A binder for this site on a Bacillota glycosyl transferase has to cover exposed aromatic and aliphatic side chains while accommodating the acidic and basic residues around them. Burying nonpolar surface is generally favorable, but taking water away from a charge is costly unless a polar partner replaces it.

Target sequence: MLNKNINIKVILLQLKMFYRTQRDLATAINKTVDAYWNDEIEEKQLVKTIRALHKNNPNKLLKEEKFTTVIQQHCGKRRLEVVKRILDINW

Starting minibinder: MKEEKSLSKKQKIKAYIYITLLFLPWKLEEIKASGSSDAKEKLIKITEKAAEKLIYYLSLLEKEEQ

Computed backbone of the complex, before any changes:
């Protein structure tokens, strides 16, 4: 009960914000979106985490305002639609 | 000004509404495709949860527009 929820939150909070490669960044994005899909986090944490991953990994997620080829291949269309909406909120 | 800005409270609330609406049909599709014996119960619960979230977020958005 309590331990299960704490372990899930600790795992998500242990995600690093800096990643060496686009593939590792894509994996972190997938874990975040999938955690939301599985009701392990809510909309607020999803938005916060995706924006932090983008901010702390410049030039790995977007190149010339497009998702990089590695990101597209590893995240898939549905996850990236979510990510795009989160990153585009300020327009 | 041109750099990354923090989202305003209104922008965050709109994002939460959009995300809720975006995922709902995908979750319903998955549950229907699963063929599980409790699919109807899951469909009802997910729909009720989404409706509760949307009503809550809309009330927050209305409050921010005062």

The 66-residue binder met the target mainly through its first helix, with further contacts from the preceding loop and the second helix. All structures and binding effects here were computed rather than measured, and may be mistaken. Each round mutated the best design so far, called the parent sequence. Residues belong to the binder unless marked as the target's.

Round 1 tried Y16→R + L22→M, which the calculation strongly disfavored. On the first helix, Y16 had rested against target E43, K44 and V47, and L22 against target E81 and V82. The variant could not be placed reliably, leaving no new contacts to inspect. Arginine may be a poor substitute for a ring lying beside a valine and a lysine, though the methionine could also have contributed.

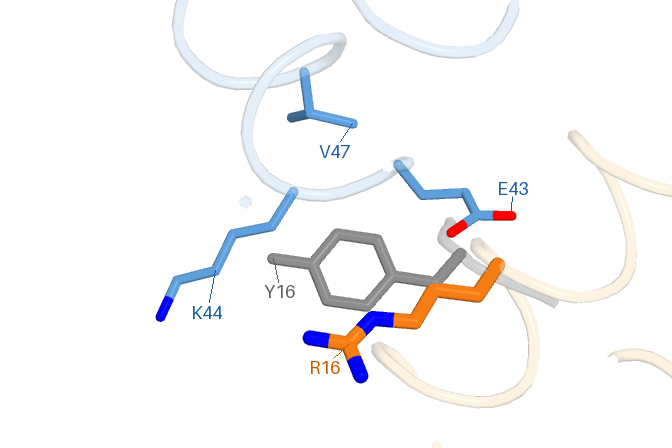
Y16→R near target E43, K44 and V47, with the old side chain gray, the new one orange and target residues blue. These views use one predicted model apiece and draw its polar contacts as dashes; the text follows the consensus of the predictions, so the two can differ.

With L7→I + Y16→E in round 2, the modelled interface deteriorated sharply. Loop residue L7 had touched target R51 and I89, whereas isoleucine found no lasting partner. E16 formed a salt bridge with target K44 but gave up the tyrosine's other contacts. The binder also shifted, separating Y18 from target R85 and I19 from target Y36. The new charge pair apparently could not make up for the lost packing.

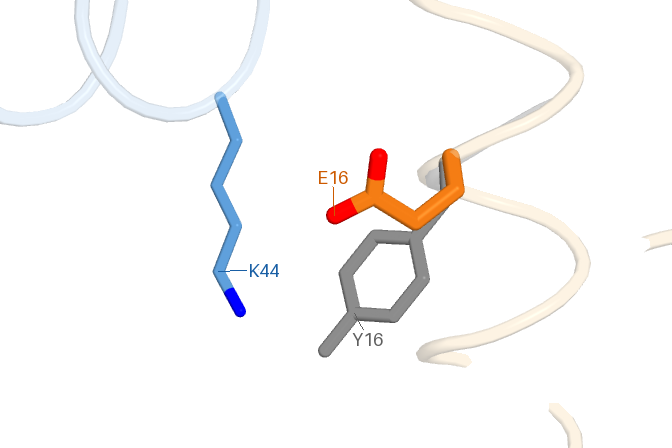
Y16→E beside target K44, with the old binder superimposed on the new pose.

Round 3, F23→N + Y57→F, was disfavored by the calculation. F23 had covered target Y36, W37 and V82, of which asparagine reached only the tyrosine. On the second helix, F57 still lay against target E43 but lacked the hydroxyl to hydrogen-bond to it. Either that missing bond or a polar amide in a nonpolar patch could explain the result.

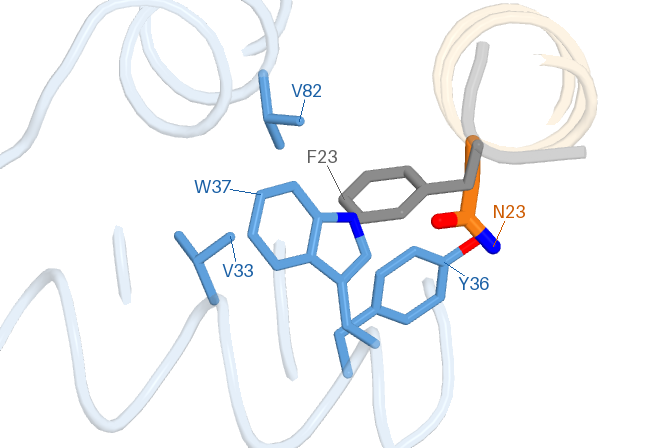
F23→N among target V33, Y36, W37 and V82.

In round 4, F23→V + K40→R improved the modelled interface and gave a new parent sequence. Valine stayed against target Y36 and W37, although it no longer reached target V82. Elsewhere, Y18 met target W91 and K49 gained a salt bridge to target E42. Position 40 did not engage the target before or after, so valine is the likelier cause, though it was not tested alone. A compact nonpolar group may have let the helix settle better.

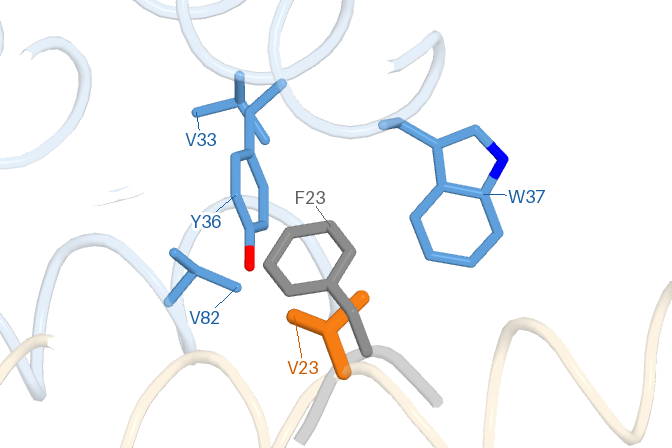
F23→V among target V33, Y36, W37 and V82.

Round 5 combined A15→E + Y16→H + K49→F and was heavily disfavored. In the parent sequence, A15 touched target I89, Y16 lay across target E43, K44 and V47, and K49 paired with target D39 and E42. No dependable binding mode emerged. Putting a charge beside an isoleucine, making the ring smaller and more polar, and removing salt bridges were all plausible liabilities.

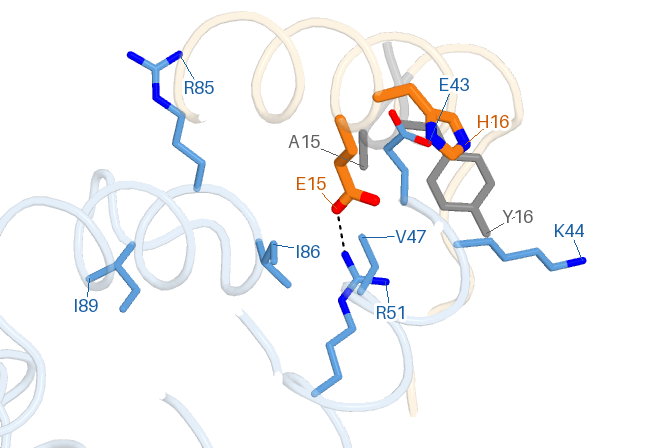
A15→E + Y16→H with target residues including E43, K44, V47 and I89.

The mutations in round 6 were Q11→Y + K49→Q, and the modelled interface deteriorated. Tyrosine did not keep the contact of Q11 with target I89, and neutral Q49 lost the salt bridges to target D39 and E42. The loop also let go of target R51. K12 gained a contact with target W91, but that seemingly did not offset the losses.

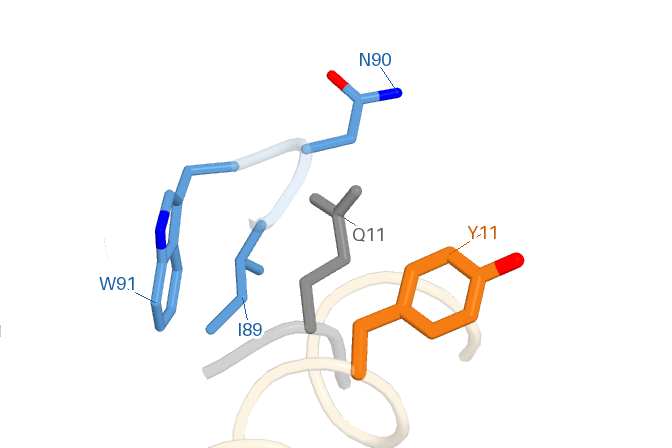
Q11→Y near target I89, N90 and W91.

Round 7 introduced A15→L + W26→M, which the calculation favored, and both mutations entered the parent sequence. Where alanine had touched only target I89, leucine reached target V47, R85 and I86. Methionine kept the tryptophan's contacts with target W37 and R78, though not with target E81, and E30 gained a salt bridge to target R78. Fuller packing at position 15 and more room around position 26 are both reasonable explanations, which this pair could not separate.

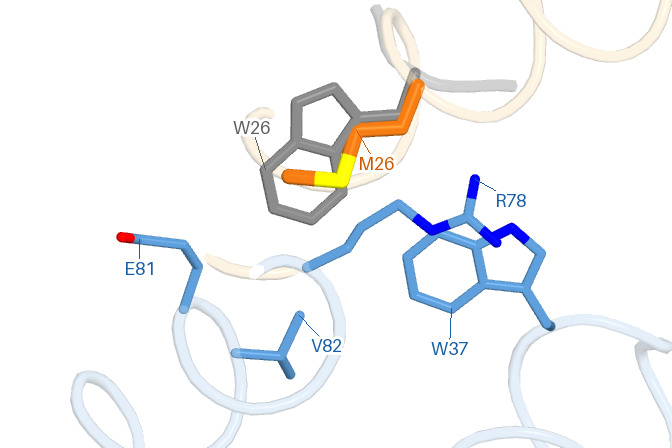
W26→M beside target W37, R78, E81 and V82.

After Y16→D + K53→Y in round 8, the modelled interface deteriorated severely, and the binder had no trustworthy placement. K53 had formed salt bridges with target E42 and E43, and the Y16 ring had leaned on the latter. Removing a positive charge while adding a short carboxylate probably left this acidic patch both poorly covered and electrostatically mismatched.

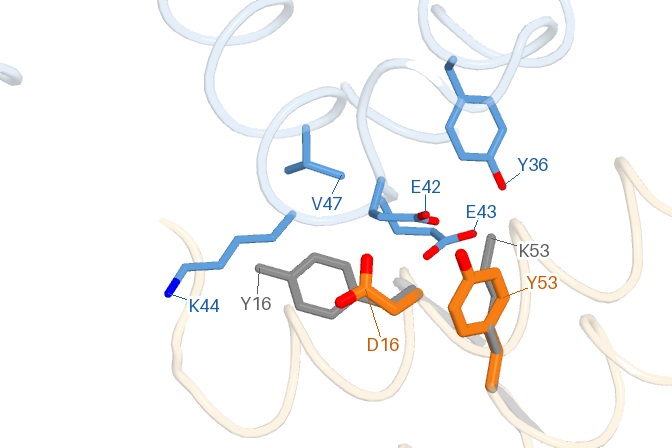
Y16→D + K53→Y near target E42, E43, K44 and V47, with the variant superimposed on the earlier pose.

Round 9, S6→A + K27→G, was strongly disfavored. S6 had only grazed target R51, and alanine made no persistent contact. K27 had done much more, lying along target W37, hydrogen-bonding to its backbone and pairing with target D39. Glycine kept none of this, and E30 also lost its hydrogen bond to target W37. Losing the lysine probably mattered most, perhaps compounded by glycine's tendency to loosen a helix.

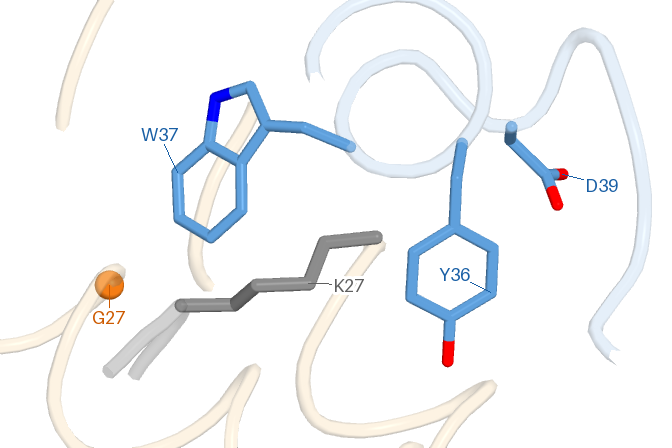
K27→G beside target Y36, W37 and D39.

In round 10, E3→V + L7→K + I19→L left the modelled interface essentially unchanged, so the parent sequence stayed. Position 3 remained out of contact, and K7 lost the leucine's contact with target R51. I19 had touched target Y36, E43 and I86, while L19 touched target R85 and I86. The middle of the helix seemed able to accept a different aliphatic shape.

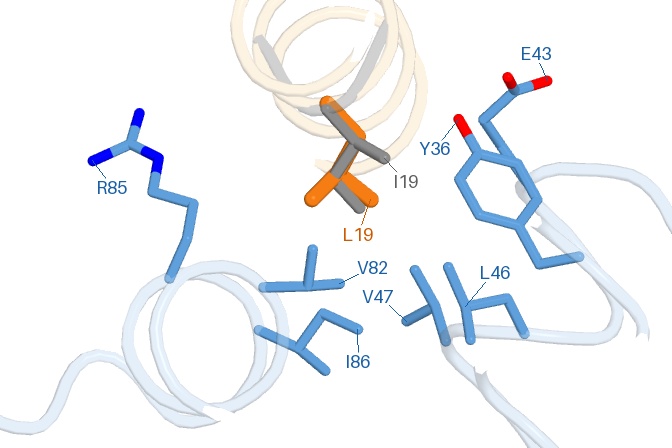
I19→L among target residues including Y36, E43, R85 and I86.

Round 11 tested E30→D + K42→Q, which was neither favored nor disfavored and was not kept. Aspartate preserved the hydrogen bond to target W37 and the salt bridge to target R78, while losing the glutamate's packing against the tryptophan. Position 42 of the binder stayed clear of the target. This suggests that the carboxylate at position 30 mattered more than the length of its side chain.

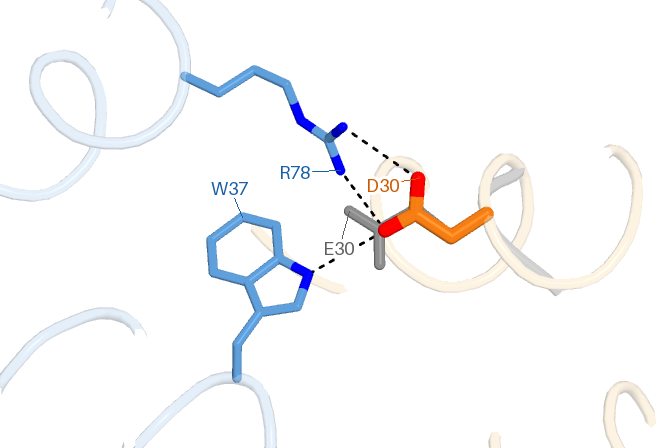
E30→D with target W37 and R78.

M1→A + K27→F, in round 12, made the modelled interface deteriorate greatly. M1 had no regular partner on the target, so suspicion falls on position 27, although the complex was too uncertain to read contacts from. Phenylalanine could in principle lie against target W37, but it can neither donate a hydrogen bond to that backbone nor pair with target D39 as lysine did.

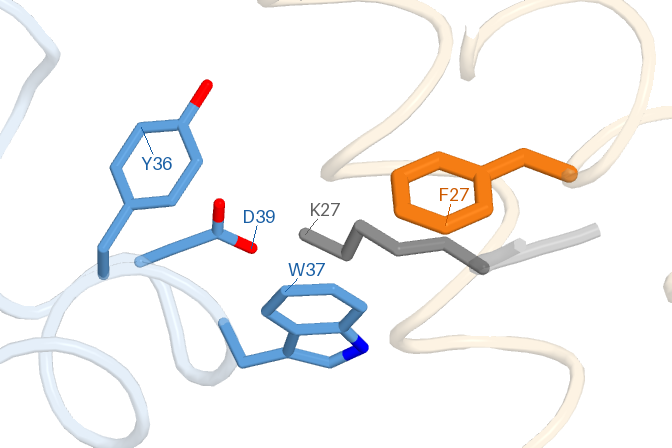
K27→F near target Y36, W37 and D39, with the variant superimposed on the earlier pose.

Round 13 brought L7→F + L15→V, and the calculation disfavored it. Position 7 exchanged target R51 for target W91. Valine touched target I89 and W91 instead of the leucine's partners, target V47, R85 and I86. Like the original alanine, it may have been too short to reach that patch, though the loop mutation could share the blame.

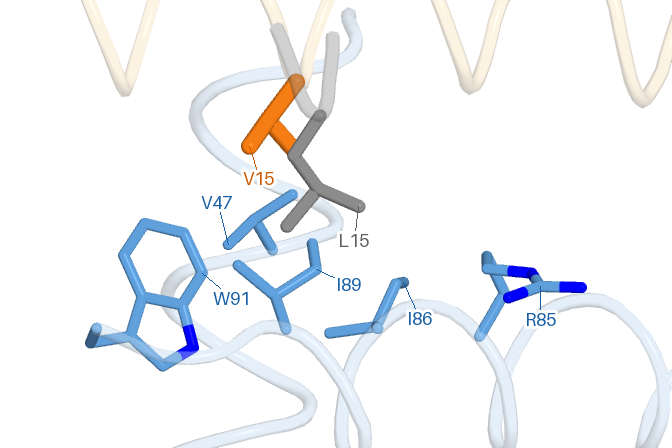
L15→V among target V47, R85, I86, I89 and W91.

For M26→Q + K27→E in round 14, the result was a steep deterioration of the modelled interface. Both original residues had flanked target W37, with M26 also touching target R78, and the variant yielded no credible docking. Reversing the charge beside target D39 would be expected to turn attraction into repulsion, while glutamine would offer the tryptophan a more polar neighbor.

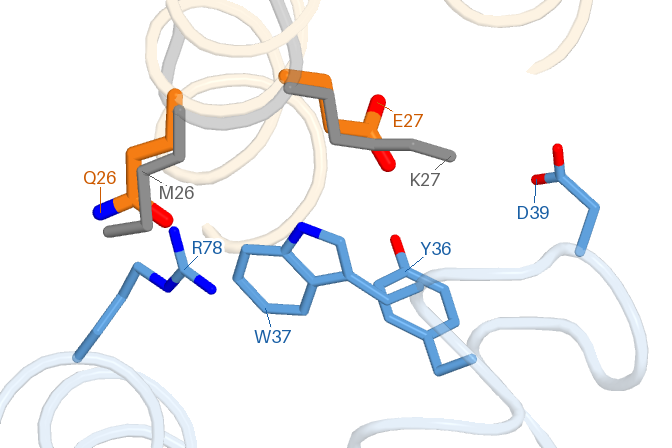
M26→Q + K27→E near target Y36, W37, D39 and R78, with the variant superimposed on the earlier pose.

Round 15, Y18→Q + T20→V + I46→V, was favored by the calculation and became the parent sequence. Glutamine maintained the tyrosine's contact with target R85. V20 replaced the threonine's hydrogen bond to target E43 with nonpolar contact, position 46 stayed outside the interface, and K49 added packing against target D39. Since K53 and Y57 still gave target E43 polar partners, the threonine hydroxyl may have been dispensable. The contacts do not clearly explain the gain or single out a mutation.

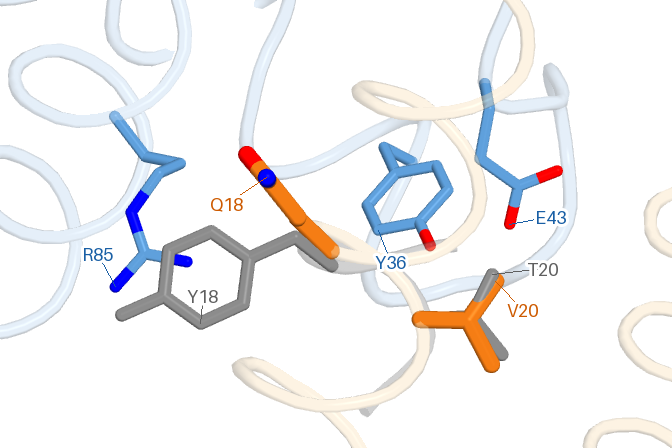
Y18→Q + T20→V with target Y36, E43 and R85.

With Y16→F + M26→V in round 16, the modelled interface held roughly level, and neither mutation was retained. Phenylalanine covered target E43, K44 and V47 as tyrosine had, suggesting that the ring mattered more than its hydroxyl. M26 touched target W37 and E81 in this parent sequence, and valine touched target W37 and R78, so the tryptophan kept a nonpolar neighbor.

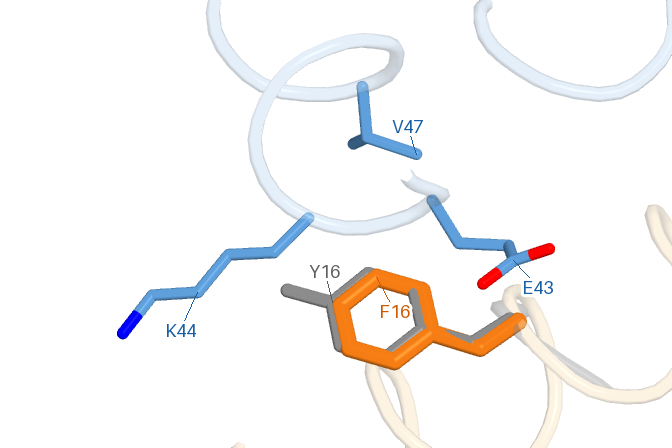
Y16→F against target E43, K44 and V47.

Round 17 tried L7→V + Y57→H, which made no appreciable difference to the calculation and was not adopted. Valine lost the leucine's contact with target R51, and the K5 backbone lost its hydrogen bond there. Histidine preserved the tyrosine's hydrogen bond to target E43 without its packing, while K53 replaced K49 as a salt-bridge partner of target D39. A smaller hydrogen-bond donor seemed sufficient at position 57.

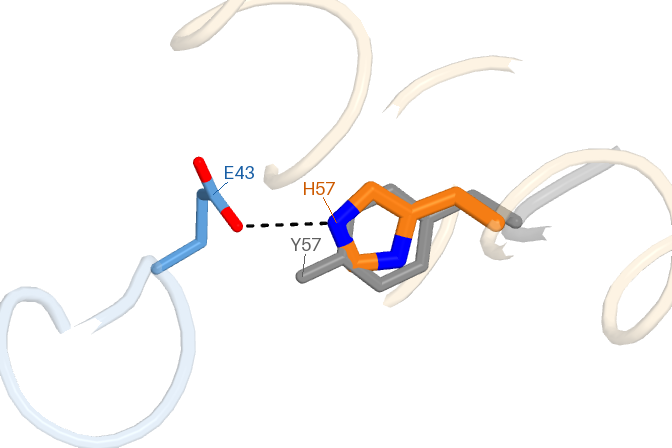
Y57→H beside target E43.

The best design overall was the one from round 15, carrying A15→L + Y18→Q + T20→V + F23→V + W26→M + K40→R + I46→V. Its modelled interface was greatly improved over the start and was predicted with confidence.

Final sequence: MKEEKSLSKKQKIKLYIQIVLLVLPMKLEEIKASGSSDAREKLIKVTEKAAEKLIYYLSLLEKEEQ

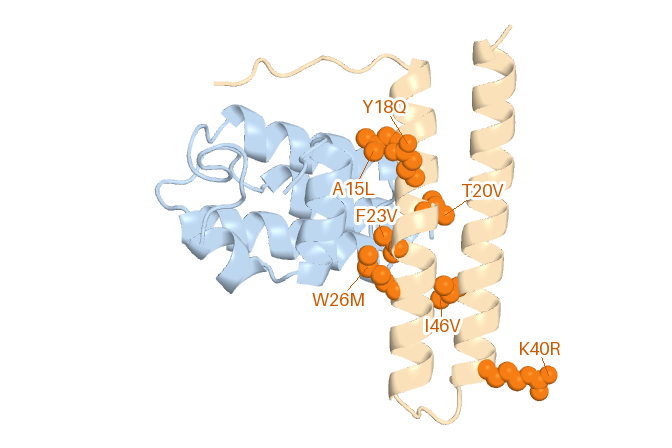
The whole final complex, with the target pale blue, the binder pale orange and side chains that differ from the start shown as orange spheres.

For this target, the predictions favor a nonpolar face on the first helix with carefully sized side chains. That means leucine at 15 reaching target V47 and I86, tyrosine or phenylalanine at 16, isoleucine or leucine at 19, and modest hydrophobic residues at 23 and 26 beside target W37. V20 and L22 completed that face in the best design.

Around it, they favor complementary polar groups: K27 for target D39 and the target W37 backbone, a carboxylate at 30 for target W37 and R78, K49 and K53 for the target's acidic D39, E42 and E43, and a hydrogen-bond donor at 57. Loop contacts with target R51 looked more negotiable. Because mutations always came in groups, these assignments are inferences, but the predictions argue against charged residues at 16, a polar amide at 23, shortening L15, removing the lysines that face the acidic patch, and replacing K27 with a residue that lacks its positive charge.